Biochemist: The target is a DUF3592 domain-containing protein from Flavobacterium: MTGVLYLMGLKSWNNRLKEIAFIKQDFGITKGIVTKKKTYKGHSVSLQYFVEGIFYEGKDGFDKKYQNDFEEGDSITIKYSRIKPELIINQFNTNY

The starting binder is a nanobody: QVQLVESGGRLVQTGGSLRLSCAASGDTSSILAMGWFRQAPGKEREFVAAIIRILGATYYADSVAGRFTISRDNAKNTVALQMNSLKPEDTAIYYCAAYPRRKKPSSEVYWGQGTQVTVSS

This is the structural model for those sequences.
Amino acid sequence: MTGVLYLMGLKSWNNRLKEIAFIKQDFGITKGIVTKKKTYKGHSVSLQYFVEGIFYEGKDGFDKKYQNDFEEGDSITIKYSRIKPELIINQFNTNY
Amino acid sequence: QVQLVESGGRLVQTGGSLRLSCAASGDTSSILAMGWFRQAPGKEREFVAAIIRILGATYYADSVAGRFTISRDNAKNTVALQMNSLKPEDTAIYYCAAYPRRKKPSSEVYWGQGTQVTVSS
């Protein structure tokens, strides 16, 4: 997605809110394997998972208070969009 | 760049067991997951099972859950499918699949040539 930048932070936040609404519209639940956890200059998690035989890699944030509750290599619960399964929210992302 | 060779398919009786194997060769360091699909005559190819390289997390189709077990041999780039309590509806050509790292969701999946499993009544 490209747009006219007047506030990169605000544009990024609005895009994520649209993704979350999209997931909530029609979602499934599966497990994802944490492939990367970032706690420096942000809180993000990269995941690998399957939906109906299709392999996906996805990325999400997580609430700072859970940063010690999981590690790379762990299996965690995710909601995925049935419309666009690359869009996910993991169990430790409670800020939406 | 990746070749997949399946083995182990044969004729078995209802209720029997069978173990399939798939060996990957070539540029295997880029493979993130491996799995099995099957295709019965007159039907579309369907997902059976998959295993992710990291930690070995496994996924199964509902129709085989509890009966089939996918596993990975850490010494080689080999995955196996242990099939127990076989039914006639499990009759199909079983294909090994490998999932490379990719930039797009529509990137290629590597496929083997398939191995025939026939479950007789």
């Amino acid at each position: 997605m490209t747009g006219v930048l007047y506030l990169m932070g605000l544009k990024s936040w609005n895009n994520r809110l649209k993704e979350i609404a999209f997931i909530k519209q029609d979602f499934g639940i599966t497990k994802g394997i944490v492939t990367k956890k970032k706690t420096y200059k942000g809180h993000s998690v990269s995941l690998q998972y399957f939906v109906e035989g299709i392999f996906y890699e996805g990325k999400d944030g997580f609430d700072k208070k859970y940063q010690n509750d999981f590690e790379e290599g762990d299996s965690i619960t995710i909601k995925y969009s049935r419309i666009k399964p690359e869009l996910i929210i993991n169990q430790f992302n409670t800020n939406y | 760049q990746v070749q997949l060779v399946e083995s182990g398919g044969r004729l078995v009786q209802t209720g029997g067991s069978l173990r399939l194997s798939c060996a990957a060769s070539g540029d295997t360091s880029s493979i993130l997951a491996m799995g099995w699909f099957r295709q019965a005559p007159g039907k579309e190819r369907e997902f059976v099972a998959a295993i992710i390289r990291i930690l070995g997390a496994t996924y199964y189709a509902d129709s085989v859950a509890g009966r089939f077990t996918i596993s990975r041999d850490n010494a080689k780039n080999t995955v196996a499918l242990q099939m127990n309590s076989l039914k006639p509806e499990d009759t199909a050509i079983y294909y090994c699949a490998a999932y490379p790292r990719r930039k797009k969701p529509s990137s290629e999946v590597y496929w083997g040539q398939g191995t025939q499993v026939t479950v007789s009544s």

Numbering sequentially along each chain, how does it sit?

Structural biologist: It gathers around the target's strands, with binder A33, I52 and Y99 against target F50 and F55. Binder Y59 and Y99 hydrogen-bond to the backbone of target K31 and G53, respectively. All structures and binding effects here are computed estimates that experiments would need to confirm.

Biochemist: With A57L and P100T, does the binder become less sticky?

Structural biologist: No, it is predicted to be stickier, making this the current lead. In CDR2, A57 reaches only target I33, while leucine also covers K31 and G32. That may outweigh two backbone hydrogen bonds lost elsewhere, though P100T could contribute without steadily touching the target.

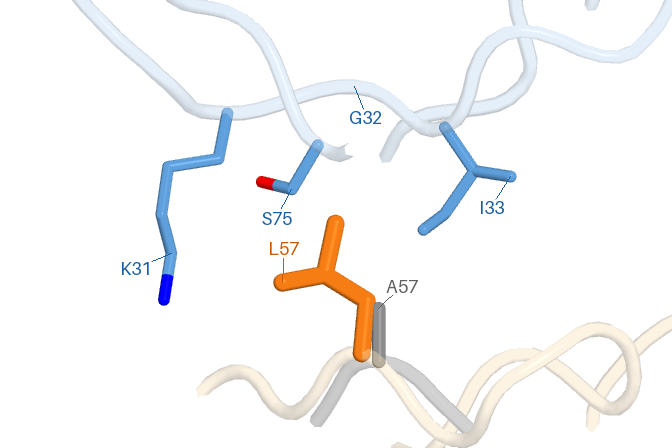
A57L beside target K31, G32 and I33, with the old side chain gray, the new orange and target residues blue. Here and below, any dashes link polar atoms that lie close in one sampled model; the description keeps to bonds found in a majority of the models.

Biochemist: Would I54L with S106N lose grip?

Structural biologist: No, the predicted grip stays about the same, so neither is kept. Binder residue 54 trades target I33 for T35, and residue 106 in CDR3 has little contact to lose.

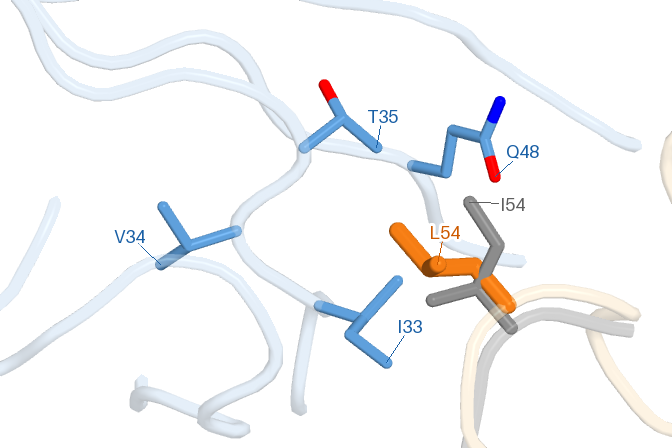
I54L near target I33 and T35.

Biochemist: Would I52L with I54N hurt the grip?

Structural biologist: Yes, predicted binding weakens, and no reliable pose emerges. In the current lead, binder I52 nestles among target I33, Q48, F50 and F55. Moving its branch point may spoil that fit, or asparagine may be too polar beside I33.

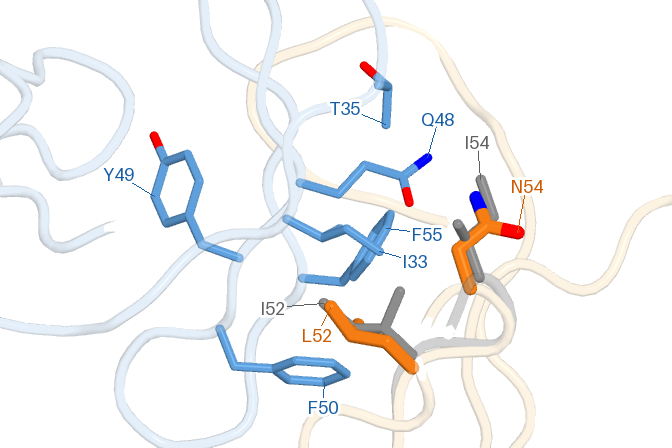
I52L and I54N near target I33, F50 and F55.

Biochemist: Does I52D with R101E gain or lose affinity?

Structural biologist: It loses a great deal of predicted affinity, and its placement is uncertain. Aspartate would bury a charge among hydrophobic groups, while glutamate would turn binder R101's salt bridge with target E57 into repulsion.

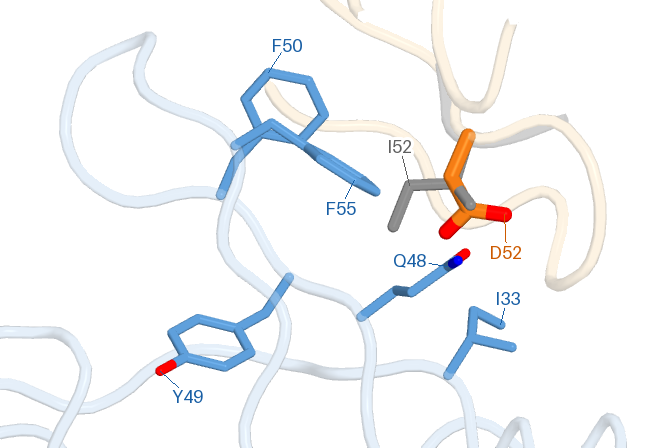
I52D, overlaid on the earlier pose, near target I33, F50 and F55.

Biochemist: Does L32Y with I52L bind more tightly than the current lead?

Structural biologist: No, far less tightly in the prediction, with no dependable pose. L32 in CDR1 rests on target F55, as does binder I52, so both edits may disturb the packing around one ring.

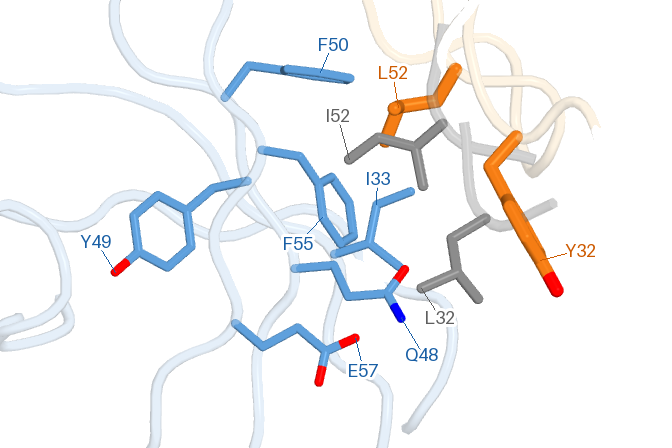
I52L and L32Y around target F50 and F55.

Biochemist: Is the L32N, Y99T mutant less sticky?

Structural biologist: Yes, predictions make it much less sticky and cannot place it confidently. Threonine is probably too short to replace Y99, which spans target F50 and F55 and bonds to G53. Asparagine also shortens the binder's reach toward F55.

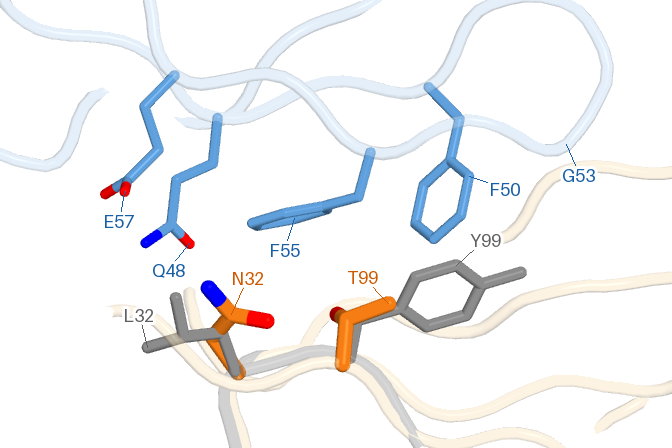
L32N and Y99T, overlaid on the earlier pose, near target F50, G53 and F55.

Biochemist: Would I52L with S107Y lose grip?

Structural biologist: Yes, the modelled grip loosens sharply, leaving the pose unresolved. Binder S107 makes a backbone hydrogen bond with target F55, which a bulky ring might disrupt. I52L is a recurring suspect, but it never appears alone.

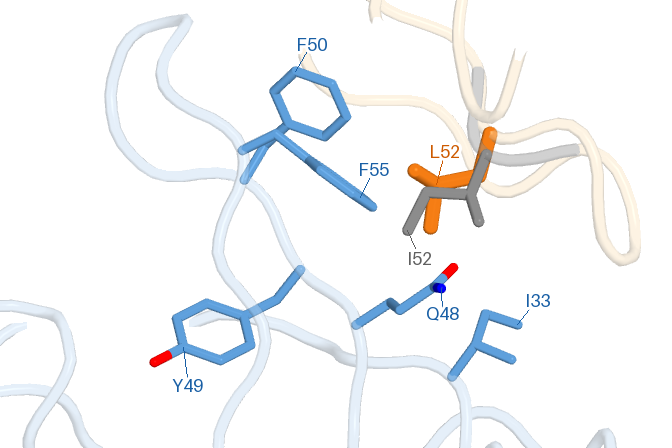
I52L among target I33, Q48, F50 and F55.

Biochemist: Would Y59H with Y99F hurt the grip?

Structural biologist: Yes, binding is expected to be far weaker, with no trustworthy pose. Both edits keep a ring but remove a tyrosine hydroxyl, so the bonds to target K31 and G53 may matter.

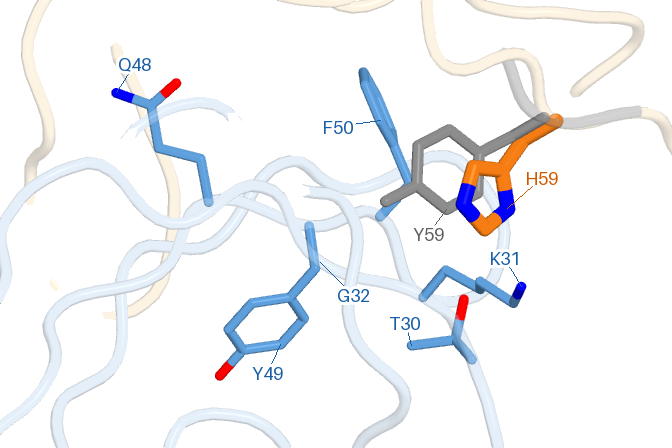
Y59H near target K31, Y49 and F50.

Biochemist: Does I52W with Y59F gain or lose affinity?

Structural biologist: Computed affinity drops steeply, and the binder finds no clear position. Tryptophan probably overfills the space beside target F50, and phenylalanine cannot make tyrosine's bond to target K31.

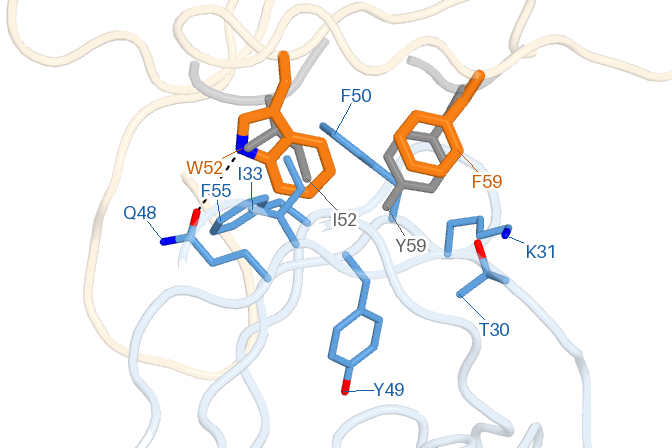
I52W and Y59F near target K31, F50 and F55.

Biochemist: Does P105S with S106N bind more tightly?

Structural biologist: No, about as tightly by prediction, so the current lead stands. Binder P105's contact with target E86 disappears, apparently at little cost, and neither new residue holds a steady contact.

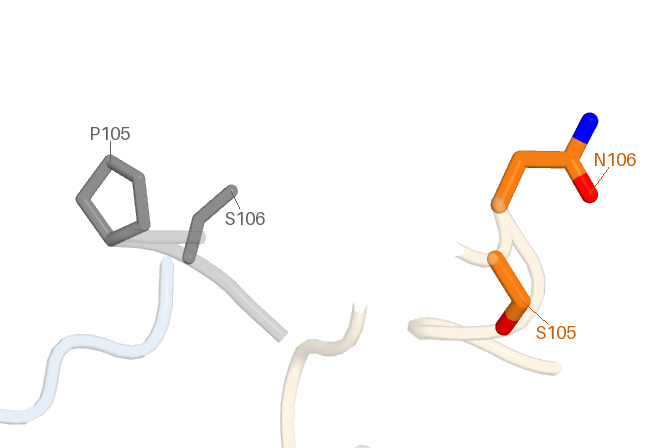
P105S and S106N, with the old binder overlaid on the new pose and no target residue near enough to draw.

Biochemist: Is the L32F, L57E mutant less sticky?

Structural biologist: Yes, it is predicted to be less sticky. Binder F32 still meets target F55, and glutamate gains a salt bridge to target K31 and a hydrogen bond to S75. But binder A33, A50 and I52 each lose a contact, which may cost more.

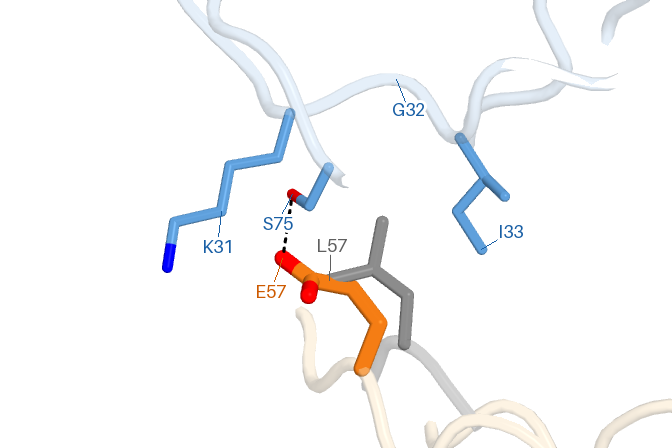
L57E near target K31, I33 and S75.

Biochemist: Would R102P lose grip?

Structural biologist: No, its predicted grip tightens, and it becomes the current lead. Arginine has no steady partner, whereas proline lies against target F55, Y56 and E57. Binder K103 gains a backbone hydrogen bond with F55, although R101 loses its salt bridge. Proline may shape CDR3 to fit this strand.

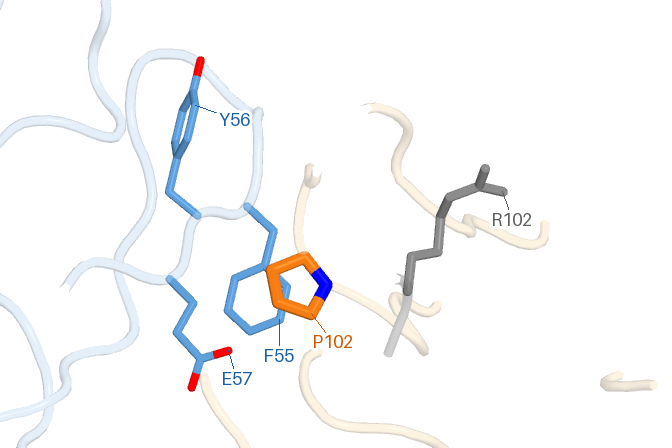
R102P beside target F55, Y56 and E57, with the old binder overlaid on the new pose.

Biochemist: Would I52V with Y59K hurt the grip?

Structural biologist: Yes, modelled binding weakens greatly and the pose shifts. Both new side chains retain only target F50, and the bond to target K31 goes. The smaller valine probably leaves a gap.

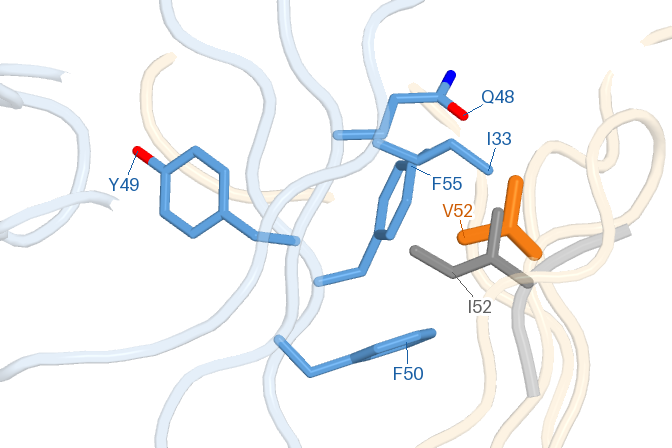
I52V among target I33, F50 and F55.

Biochemist: Does L32K with P102A gain or lose affinity?

Structural biologist: Neither; predicted affinity is roughly conserved, and the edits are dropped. Lysine still meets target F55 and adds a salt bridge to E57. Alanine keeps proline's partners, suggesting that compactness may suffice at binder position 102.

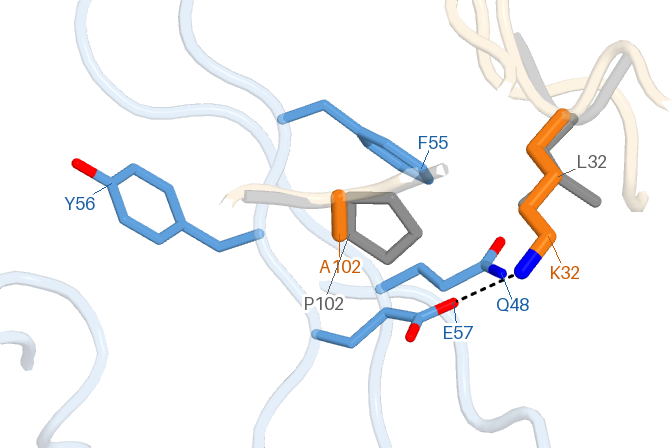
P102A and L32K near target F55, Y56 and E57.

Biochemist: Does Y59I with K103F bind more tightly?

Structural biologist: No, far less tightly as modelled, and the pose is unreliable. Isoleucine cannot replace the tyrosine's bond to target K31. Phenylalanine might also unsettle binder position 103, where lysine lies along target I54 and Y56.

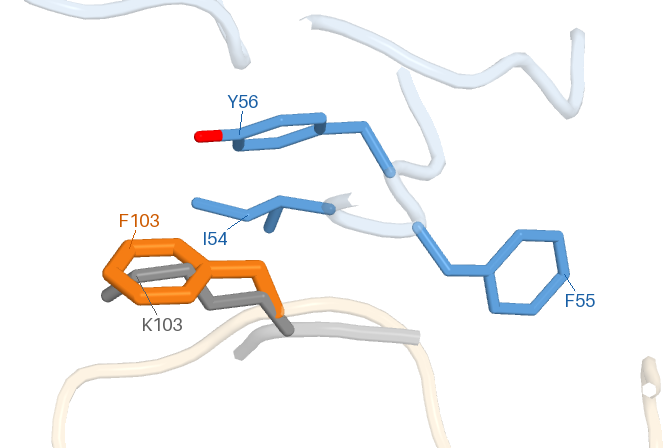
K103F beside target I54, F55 and Y56.

Biochemist: With S106L, is the binder less sticky?

Structural biologist: Yes, the prediction is less sticky. Serine has no steady contact and leucine only grazes target I54 and Y56, so the contacts don't explain the loss.

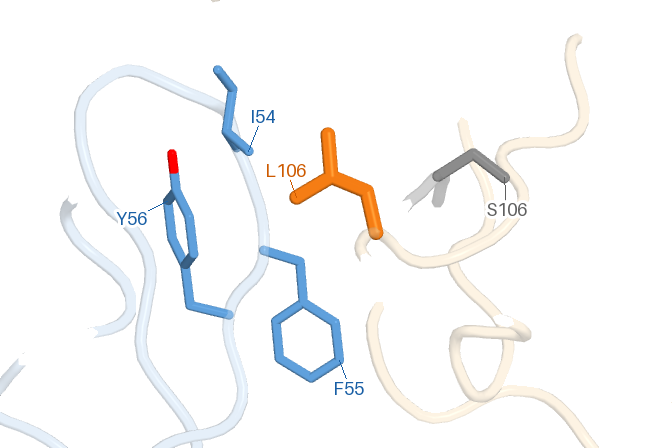
S106L near target I54, F55 and Y56.

Biochemist: Would I52L with Y59K lose grip?

Structural biologist: Yes, the computed grip loosens greatly, with no settled pose. Both original residues press on target F50, so this pair probably disturbs the central packing as well as the bond to K31.

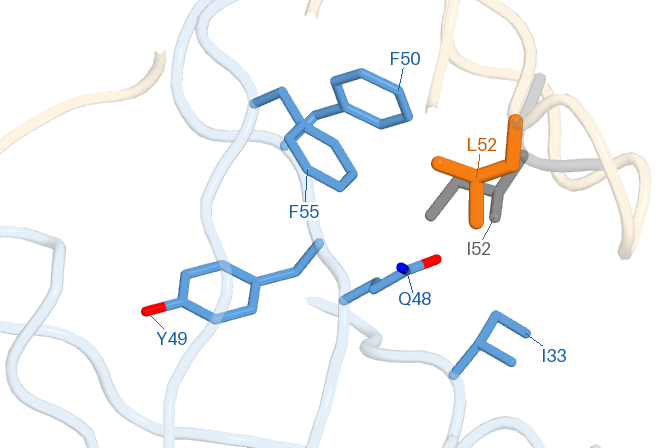
I52L near target I33, F50 and F55.

Biochemist: Would L32Q with I54L hurt the grip?

Structural biologist: No, it is predicted to improve it, and this becomes the current lead. Glutamine stays against target F55 and adds a hydrogen bond to Q48, while binder residue 54 lets go of target I33. The new bond is a plausible cause, though neither edit appears alone.

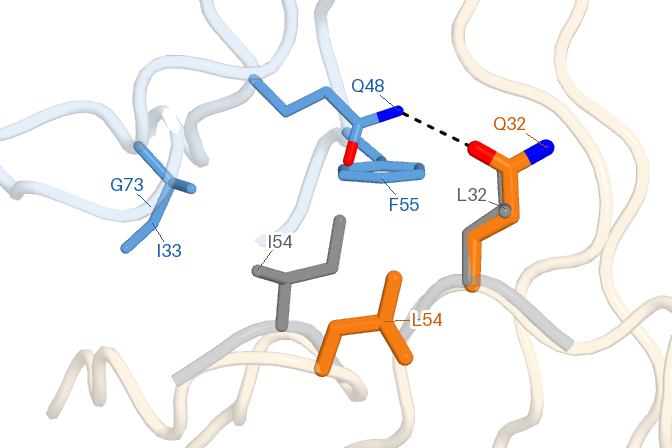
L32Q and I54L near target I33, Q48 and F55.

Biochemist: Does L55G with P105S gain or lose affinity?

Structural biologist: It gains predicted affinity, and both edits are kept. Glycine gives up most of leucine's contact with target I33 and G73, but binder L54 now reaches T35, perhaps because CDR2 bends more freely. Binder position 105 has no steady contact before or after.

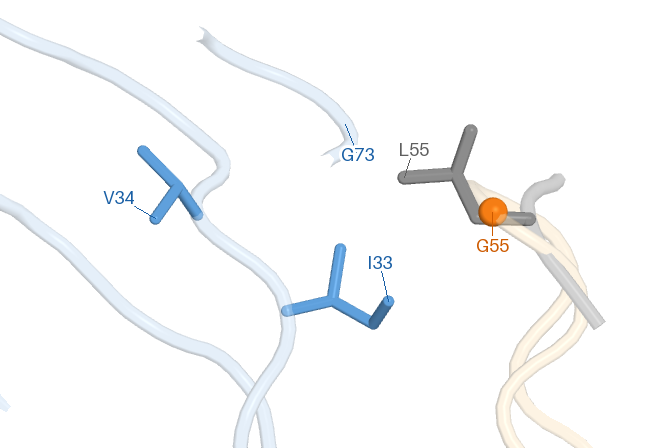
L55G near target I33, V34 and G73.

Biochemist: Which design is best overall?

Structural biologist: That mutant, carrying L32Q, I54L, L55G, A57L, P100T, R102P and P105S. It is predicted to bind far better than the start, with a confidently modelled interface.

Its sequence is: QVQLVESGGRLVQTGGSLRLSCAASGDTSSIQAMGWFRQAPGKEREFVAAIIRLGGLTYYADSVAGRFTISRDNAKNTVALQMNSLKPEDTAIYYCAAYTRPKKSSSEVYWGQGTQVTVSS

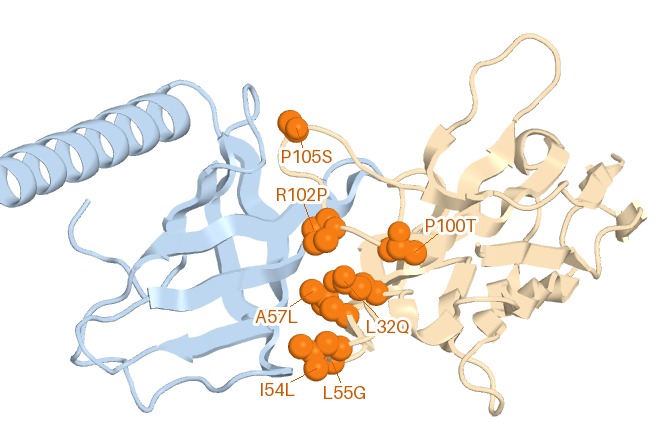
The final complex, with the target pale blue, the binder pale orange and side chains that differ from the start as orange spheres.

Biochemist: What does this target want from a binder?

Structural biologist: The predictions favor snug hydrophobic packing around target F50 and F55, edged with hydrogen bonds. On the binder, that means isoleucine at 52 and tyrosines at 59 and 99, whose hydroxyls can reach the target's backbone. Every mutant altering those positions fares worse, although each carries two edits.

Around that core, they favor leucine at binder position 57 over target K31 to I33, a compact residue at 102 against target F55 to E57, and glutamine at 32 to bond with target Q48. Binder K103 supplies a backbone bond to F55, and glycine suits binder position 55 in the final combination. They argue against reshaping the core, placing leucine at 106, or counting on an extra salt bridge to make up for lost packing.